A tryptophan stood at one end of the binding site on this bacterial methylated-DNA--[protein]-cysteine S-methyltransferase. From it, a hydrophobic strip ran past a phenylalanine to a cluster of leucines, with arginines along the rim.

The target sequence was: MQTGDHPLLDQLAGELQAYFNGDLQQFTVPLDTPGTDWQQRVWSELVKIPFGQTTSYGELATRLGNPGGSRAVGLANGRNRVSIVIPCHRVIASDGTLHGYGGGIERKRWLLDHEQTHSSSGLFAGA

The starting design, a helical minibinder of 64 residues, was: SNHERLRKEFLKDFIRLFAAVLGASERSTERLVDRVMADPRLVRRMRNMMFKALGRTVERLFSQ

Modelled complex:
């Protein structure tokens, strides 16, 4: 059984604090996220979306070899149980609207606004 | 209530994240989430512990 020191919990807490402070753009804490092969493929692609950027459901479906599979991507995206660390909030509709996000649209908007504010490539970045 | 809803959603995120790192099953994790959310005293205690651990930046997201 676990001893008194919990280094993975300490890592997660430290990374979350840095993320919300705007000082961390990529999580390194190990993730164990069981799911179907399709779910895991979707989640693996989500992890590749950089901080402060977004992609569309359709574009992600195309990258996964399932063009026209936007609905299937959305369902897998919504089944992500480790939000923030697996960045399901970074997938939006091609017209820029926010749809189908676990935990509600307000949380998704907050996370996207947060990342834009702290991104060097955001609206206020020089280059 | 609007900021409180957002705080509760983030609290659920945090519970799920810590549970996942500990290797808890989805079922065990969701039972814990449900138990915490059904008791306002547990919500307050968990919120205070997690926000204290995560620092003032997380606390300030609810003052906007």
């Amino acid at each position: 059984m676990q001893t008194g020191d919990h280094p993975l919990l300490d890592q997660l807490a430290g990374e979350l604090q840095a993320y919300f402070n705007g000082d961390l753009q990529q999580f390194t804490v190990p993730l164990d996220t069981p799911g179907t092969d399709w779910q895991q493929r979707v989640w693996s692609e989500l992890v590749k979306i950089p901080f402060g950027q977004t992609t569309s459901y359709g574009e992600l479906a195309t990258r996964l070899g399932n063009p026209g599979g936007s609905r299937a991507v959305g369902l897998a995206n919504g089944r992500n149980r480790v939000s923030i660390v697996i960045p399901c909030h970074r997938v939006i509709a091609s017209d820029g609207t926010l749809h189908g996000y676990g935990g509600g649209i307000e949380r998704k908007r907050w996370l996207l606004d947060h990342e834009q504010t702290h991104s060097s490539s955001g609206l206020f970045a020089g280059a | 209530s609007n900021h409180e809803r957002l705080r509760k959603e983030f609290l659920k995120d945090f519970i799920r994240l810590f549970a996942a790192v500990l290797g808890a099953s989805e079922r065990s994790t969701e039972r814990l989430v449900d138990r915490v959310m059904a008791d306002p005293r547990l919500v307050r205690r968990m919120r205070n512990m997690m926000f204290k651990a995560l620092g003032r930046t997380v606390e300030r997201l609810f003052s906007q």

Every structure and outcome here came from prediction rather than experiment. The binder's first helix lay along the strip, from target Trp110 past Phe20 to Leu9. Its second helix reached target Arg79 and Arg81, and its fourth ran beside Ala13, Leu16 and Phe20. Each trial mutated the running best, initially the starting design, and only improvements were carried forward.

## Trial 1: Positions 16, 20 and 61

Binder arginine 16 was changed to glutamate, alanine 20 to phenylalanine and leucine 61 to phenylalanine. Arg16 had grazed target Arg81 and Val82, Ala20 had grazed Val82, and Leu61 had rested on Phe20 and Trp110. The mutations were predicted to destabilize the complex greatly. No reliable pose emerged, so contacts could not explain the loss.

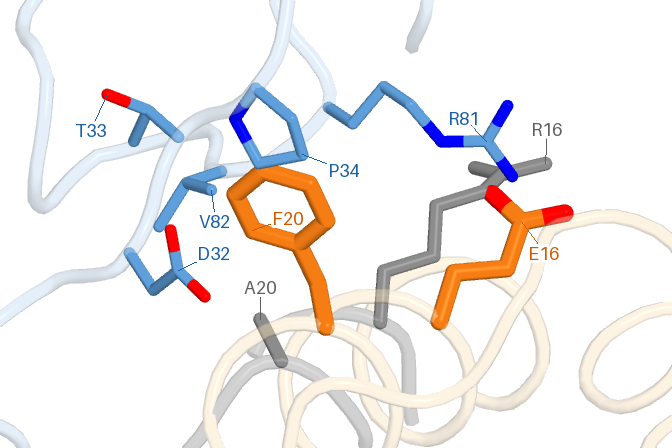
Alanine 20 to phenylalanine and arginine 16 to glutamate near target Arg81 and Val82, with old side chains gray, new ones orange and target residues blue. Only one of the repeated predictions is pictured each time, with dashes for its possible hydrogen bonds; some don't hold up in repeat predictions, and the text doesn't count them.

## Trial 2: Three leucines

The binder mutations were leucine 17 to alanine, leucine 54 to aspartate and leucine 61 to valine. Leu17 had nestled among target Leu12, Leu16, Val82 and Val85, Leu54 against Ala13 and Leu16, and Leu61 against Phe20 and Trp110. By the model, the variant was far less likely to bind. Its placement was uncertain, perhaps because so much hydrophobic surface had gone.

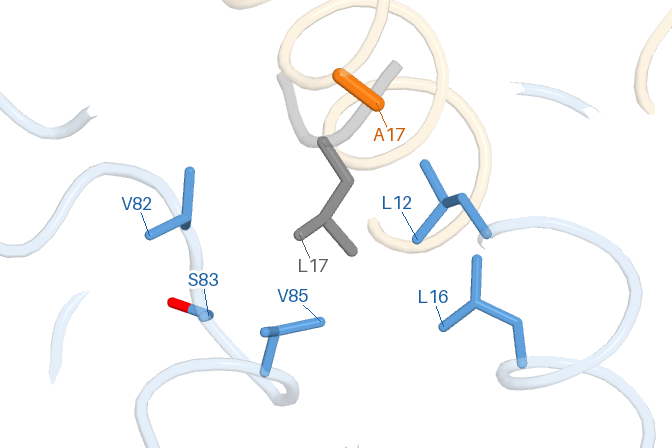
Leucine 17 to alanine, overlaid on the earlier pose, among target Leu12, Leu16, Val82 and Val85.

## Trial 3: Positions 17, 26 and 29

Binder leucine 17 went to asparagine, glutamate 26 to tyrosine and threonine 29 to isoleucine. Leu17 had occupied its hydrophobic pocket, Glu26 had formed salt bridges with target Arg79 and Arg81, and Thr29 had brushed Arg81. A large destabilization was predicted, with no dependable pose. Burying a polar amide among nonpolar side chains was one plausible cost.

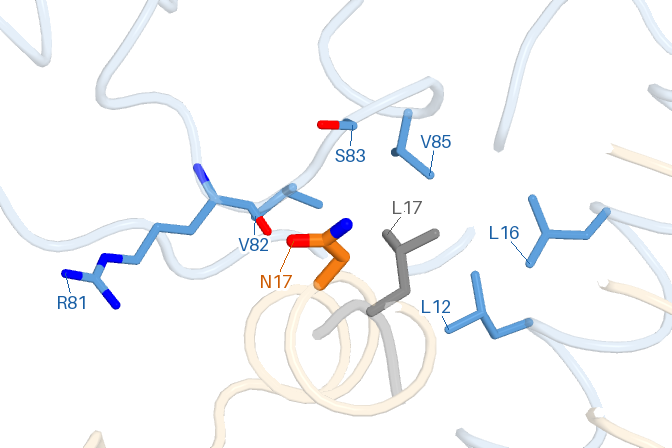
Leucine 17 to asparagine beside target Leu12, Leu16, Val82 and Val85.

## Trial 4: Positions 13, 18 and 26

This trial changed binder aspartate 13 to phenylalanine, phenylalanine 18 to serine and glutamate 26 to leucine. Asp13 had paired with target Arg107, Glu26 with Arg79 and Arg81, and Phe18 had covered Leu12, Ala13 and Leu16. The model judged binding much less likely and settled on no clear arrangement. Losing both charge pairing and aromatic packing may have contributed.

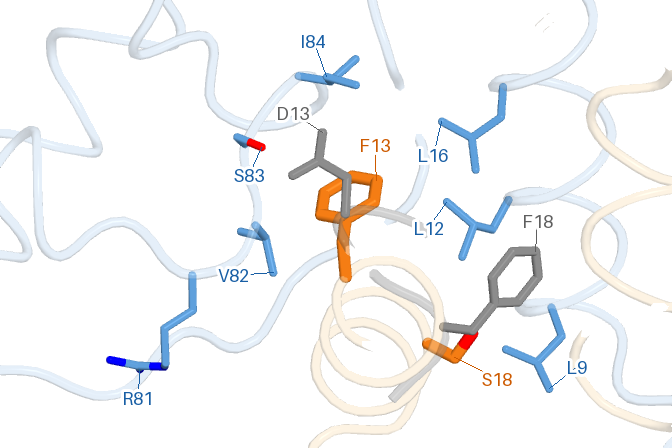
Aspartate 13 to phenylalanine and phenylalanine 18 to serine, with target Leu12, Leu16 and Ile84.

## Trial 5: Positions 14, 51 and 61

Binder phenylalanine 14 was mutated to glutamate, phenylalanine 51 to leucine and leucine 61 to valine. Phe14 had touched target Leu16 and Phe20, Leu61 had touched Phe20 and Trp110, and Phe51 had lacked a consistent partner. The set was predicted to destabilize the complex severely. Leu51 reached target Ala13 and Leu16, but Glu14 and Val61 made no lasting contact, and binder Phe18 and Leu54 left target Leu16. A carboxylate probably suited this oily surface poorly.

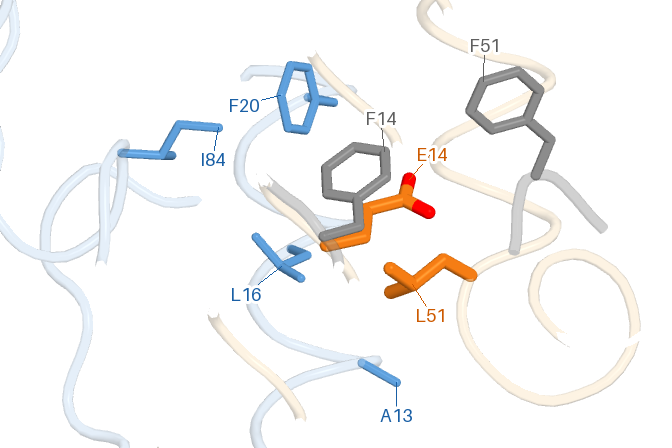
Phenylalanine 14 to glutamate and phenylalanine 51 to leucine, with target Ala13, Leu16 and Phe20.

## Trial 6: Three aromatic rings

The binder mutations were arginine 16 to phenylalanine, leucine 22 to tyrosine and leucine 61 to phenylalanine. Arg16 had skimmed target Arg81 and Val82, Leu22 had met Leu9, and Leu61 had met Phe20 and Trp110. Binding became far less likely, by the model. The rings may have crowded the interface, but there was no trustworthy pose to check.

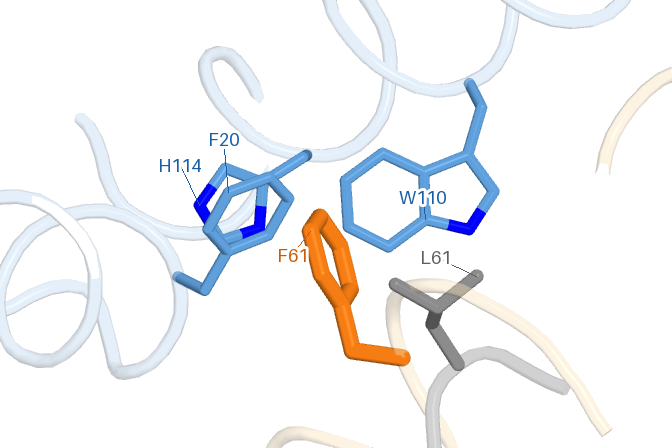
Leucine 61 to phenylalanine, overlaid on the earlier pose, near target Phe20 and Trp110.

## Trial 7: Positions 13, 16 and 54

Binder aspartate 13 went to glutamine, arginine 16 to glutamate and leucine 54 to proline. Asp13 had contacted target Ile84 and Arg107, Arg16 had lain near Arg81, and Leu54 had leaned on Ala13 and Leu16. These mutations were predicted to destabilize the complex strongly, leaving the pose unresolved. Glutamine cannot form a salt bridge, and proline may have disrupted the fourth helix.

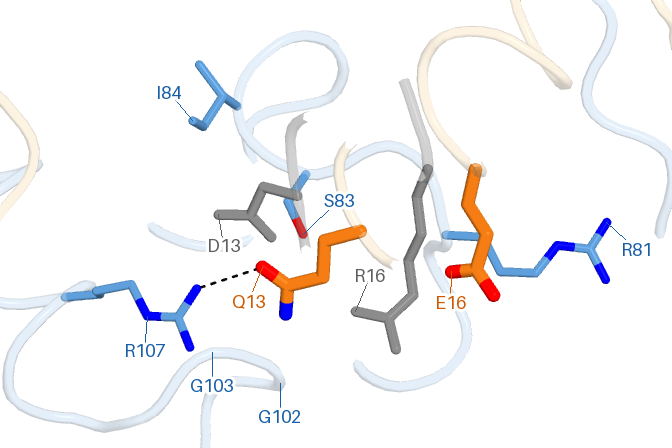
Aspartate 13 to glutamine and arginine 16 to glutamate, with target Arg81, Ile84 and Arg107.

## Trial 8: Positions 16 and 26

Binder arginine 16 was changed to lysine and glutamate 26 to arginine. Arg16 had lightly touched target Arg81 and Val82, while Glu26 had paired with Arg79 and Arg81. The model found the variant less likely to bind. Lys16 kept the same glancing contacts, but Arg26 brought positive charge close to both target arginines, making repulsion the likelier cause.

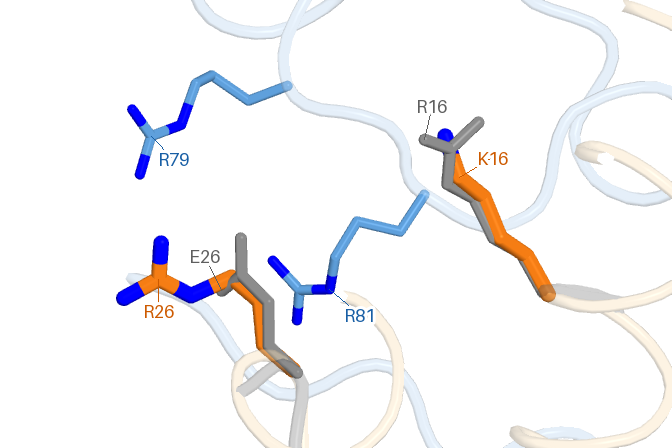
Glutamate 26 to arginine and arginine 16 to lysine, with target Arg79 and Arg81.

## Trial 9: Positions 14 and 21

The binder mutations were phenylalanine 14 to leucine and valine 21 to leucine. Phe14 had spanned target Leu16 and Phe20, and Val21 had sat among Leu8, Leu9 and Leu12. The pair was predicted to destabilize the complex. Leu21 added target Leu31, whereas Leu14 no longer reached Phe20, a loss that may have outweighed the gain.

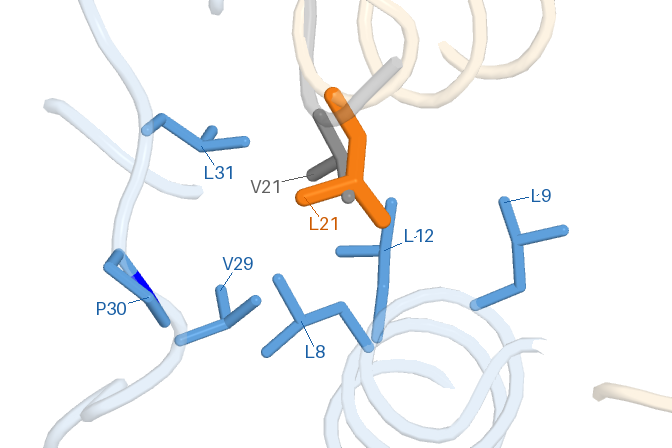
Valine 21 to leucine among target Leu8, Leu9, Leu12 and Leu31.

## Trial 10: Positions 14 and 17

Binder phenylalanine 14 went to tyrosine and leucine 17 to glutamine. Both had pressed against target Leu16, with Phe14 also meeting Phe20 and Leu17 meeting Leu12, Val82 and Val85. By the model, binding was much less likely, and no convincing pose appeared. The new polar groups probably found few hydrogen-bond partners on the strip.

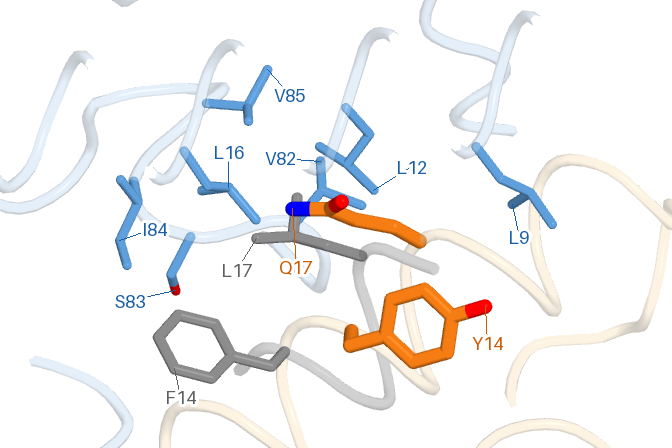
Leucine 17 to glutamine and phenylalanine 14 to tyrosine, overlaid on the earlier pose, near target Leu12, Leu16 and Val82.

## Trial 11: Positions 10 and 57

This trial changed binder phenylalanine 10 to tyrosine and threonine 57 to serine. Phe10 had been enclosed by target Phe20, Ile84, Arg107, Trp110 and Leu111, while Thr57 had touched Phe20 and hydrogen-bonded to Asn21. The mutations were predicted to destabilize the complex greatly. The pose was uncertain, but the pocket around binder Phe10 may have lacked room for a hydroxyl.

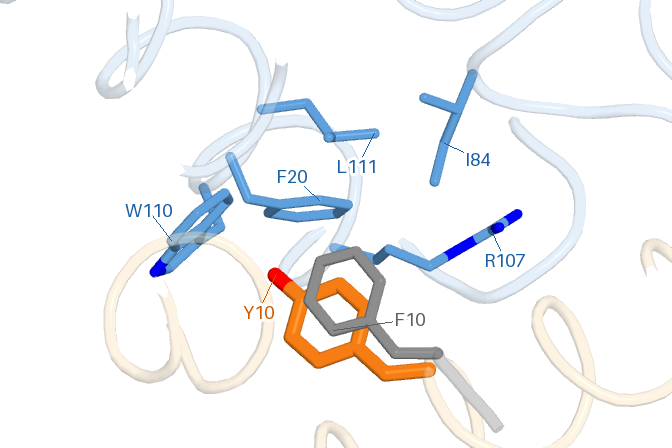
Phenylalanine 10 to tyrosine, overlaid on the earlier pose, among target Phe20, Ile84, Trp110 and Leu111.

## Trial 12: Positions 47 and 62

Binder arginine 47 was mutated to methionine and phenylalanine 62 to leucine. Neither had consistently touched the target. The pair was predicted to stabilize the complex, and the variant became the running best. Met47 stayed off the interface, while Leu62 met target Trp110. Binder Leu61 gave up that tryptophan, and Thr57 left target Phe20. The fourth helix may have settled more comfortably, although this exchange of contacts did not clearly explain the gain.

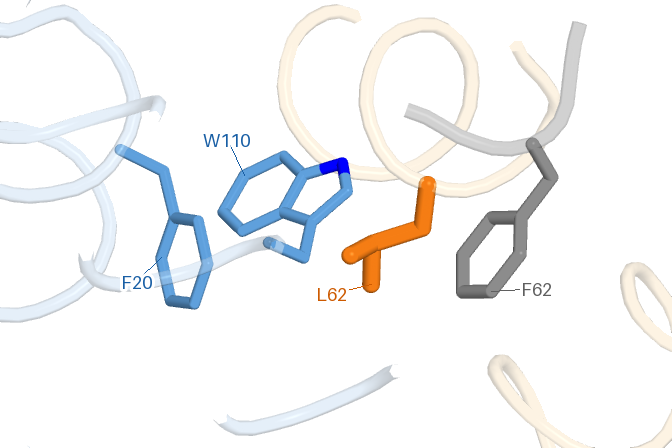
Phenylalanine 62 to leucine near target Phe20 and Trp110.

## Trial 13: Positions 9 and 17

In the new running best, glutamate 9 went to aspartate and leucine 17 to methionine. Glu9 had rested on target Gly103, and Leu17 on Leu16, Val82 and Val85. The model rated binding less likely. Asp9 moved to target Arg107 and Met17 added Leu12, while binder Phe18 gained target Leu9 and Asp13 lost Ile84. The contacts offered no clear cause, though flexible methionine may have cost more to hold in place.

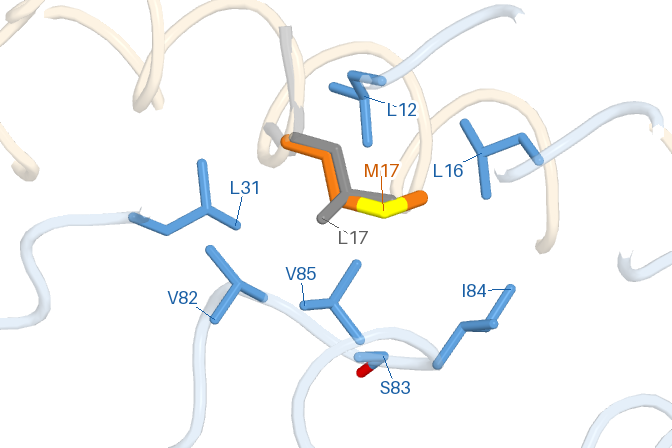
Leucine 17 to methionine among target Leu12, Leu16, Val82 and Val85.

## Trial 14: Positions 17 and 33

The binder mutations were leucine 17 to alanine and valine 33 to isoleucine. Leu17 had bridged target Leu16, Val82 and Val85, whereas Val33 had no regular target partner. A large destabilization was predicted. Ala17 reached only target Leu12, Ile33 remained uninvolved, and binder Leu61 switched from target Phe20 to Trp110. A methyl group probably left the pocket underfilled.

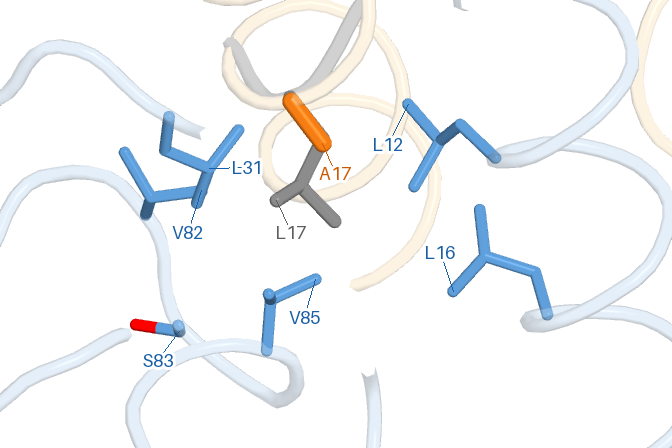
Leucine 17 to alanine with target Leu12, Leu16, Val82 and Val85.

## Trial 15: Positions 26, 53 and 59

Binder glutamate 26 was changed to tyrosine, alanine 53 to glycine and glutamate 59 to arginine. Glu26 had formed a salt bridge with target Arg81, Ala53 had grazed Ala13, and Glu59 had made no persistent contact. The variant was more likely to bind, by the model, and became the running best.

Tyr26 lay against target Arg81, Gly53 made no lasting contact, and Arg59 touched target Leu9 and hydrogen-bonded to the backbone of Gly4. Binder Phe51 gained target Leu16 and Gln17, and Phe18 gained Leu9, while binder Leu54 and Leu61 lost their packing. The fourth helix seemed to have found a better register, though no mutation could be credited alone. Tyr26 had also appeared in trial 3, suggesting that its companions caused that loss.

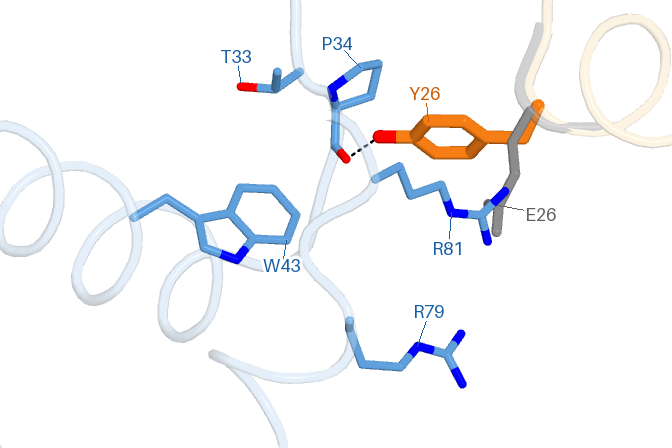
Glutamate 26 to tyrosine near target Arg79 and Arg81.

## Trial 16: Positions 16 and 51

In this running best, arginine 16 went to glutamate and phenylalanine 51 to methionine. Arg16 had brushed target Arg81 and Val82, and Phe51 had covered Ala13, Leu16, Gln17 and Phe20. The pair was predicted to destabilize the complex sharply. Glu16 formed a salt bridge with target Arg81, but Met51 disengaged and the binder shifted. Despite new contacts at target Leu31 and Asp32, binder Phe18 lost target Leu16 and Tyr26 lost Arg81. The new charge pair apparently could not replace the aromatic packing.

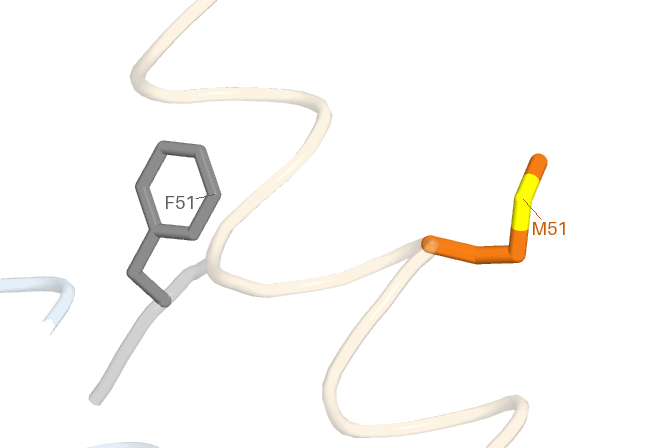
Phenylalanine 51 to methionine, with the old binder overlaid on the new pose and no target residue near enough to draw.

## Trial 17: Positions 14 and 17 revisited

Binder phenylalanine 14 was mutated to asparagine and leucine 17 to phenylalanine. Phe14 had lain on target Leu16 and Phe20, and Leu17 on Leu16, Val82 and Val85. By the model, this variant was less likely to bind. Phe17 added target Leu12 and Ile84, but Asn14 only skimmed Leu16 and Phe20. A fuller pocket apparently did not make up for the neighboring loss.

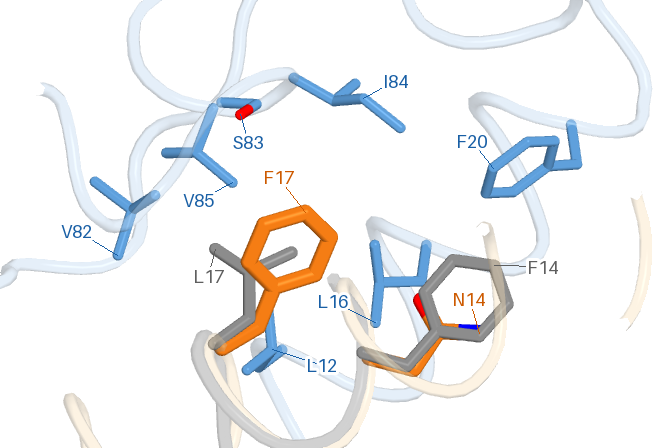
Leucine 17 to phenylalanine and phenylalanine 14 to asparagine, with target Leu16, Phe20, Val82 and Ile84.

## Trial 18: Positions 18, 22 and 59

The binder mutations were phenylalanine 18 to valine, leucine 22 to phenylalanine and arginine 59 to glutamate. All had touched target Leu9, with Phe18 also covering Leu12, Ala13 and Leu16, and Arg59 bonding to Gly4. The set was predicted to destabilize the complex greatly. Val18 kept only target Leu9, Phe22 moved to His6, and Glu59 lost contact. Binder Leu17 and Leu54 regained some packing, but Phe51 left target Gln17 and Phe20. Reduced hydrophobic cover and the missing hydrogen bond probably both mattered.

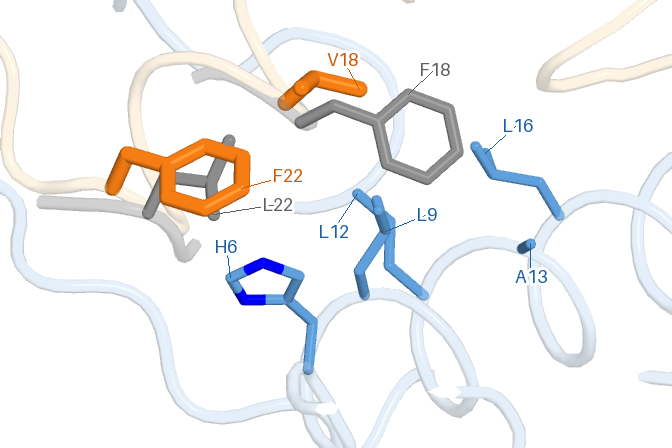
Phenylalanine 18 to valine and leucine 22 to phenylalanine, with target His6, Leu9, Leu12 and Leu16.

## The resulting design

The overall best came from trial 15 and carried Tyr26, Met47, Gly53, Arg59 and Leu62. By the model, it was far more likely to bind than the starting design, and its interface was predicted with confidence.

Its sequence was: SNHERLRKEFLKDFIRLFAAVLGASYRSTERLVDRVMADPRLVRRMMNMMFKGLGRTVRRLLSQ

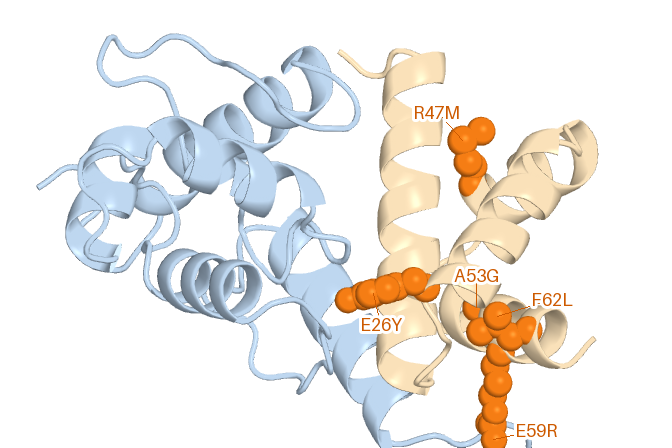
The whole final complex, with the target pale blue, the binder pale orange and side chains that differ from the start as orange spheres.

## What the predictions favored

Because mutations always came in groups, preferences at single positions remained inferences. The predictions favored an intact hydrophobic face on the binder's first helix: Phe10 beside target Trp110, Phe14 across Leu16 and Phe20, and Phe18 over Leu9, Leu12, Ala13 and Leu16. Binder Leu6, Val21 and Leu22 completed that face, together with Leu17 in the pocket by target Val82 and Val85. Variants with methionine or phenylalanine at position 17 lost less than those with alanine or a polar amide.

At the rim, the predictions favored binder Asp13 paired with target Arg107, and tyrosine or glutamate at position 26 beside target Arg81. The best design also paired its Arg5 with target Glu106. Both predicted gains left the first helix unchanged and altered the fourth, where aromatic Phe51 came to cover the strip and Arg59 reached the target backbone. The changes to avoid, by these predictions, were small or polar side chains on the hydrophobic face, proline within a contacting helix, and positive charge at position 26 facing the target's arginines.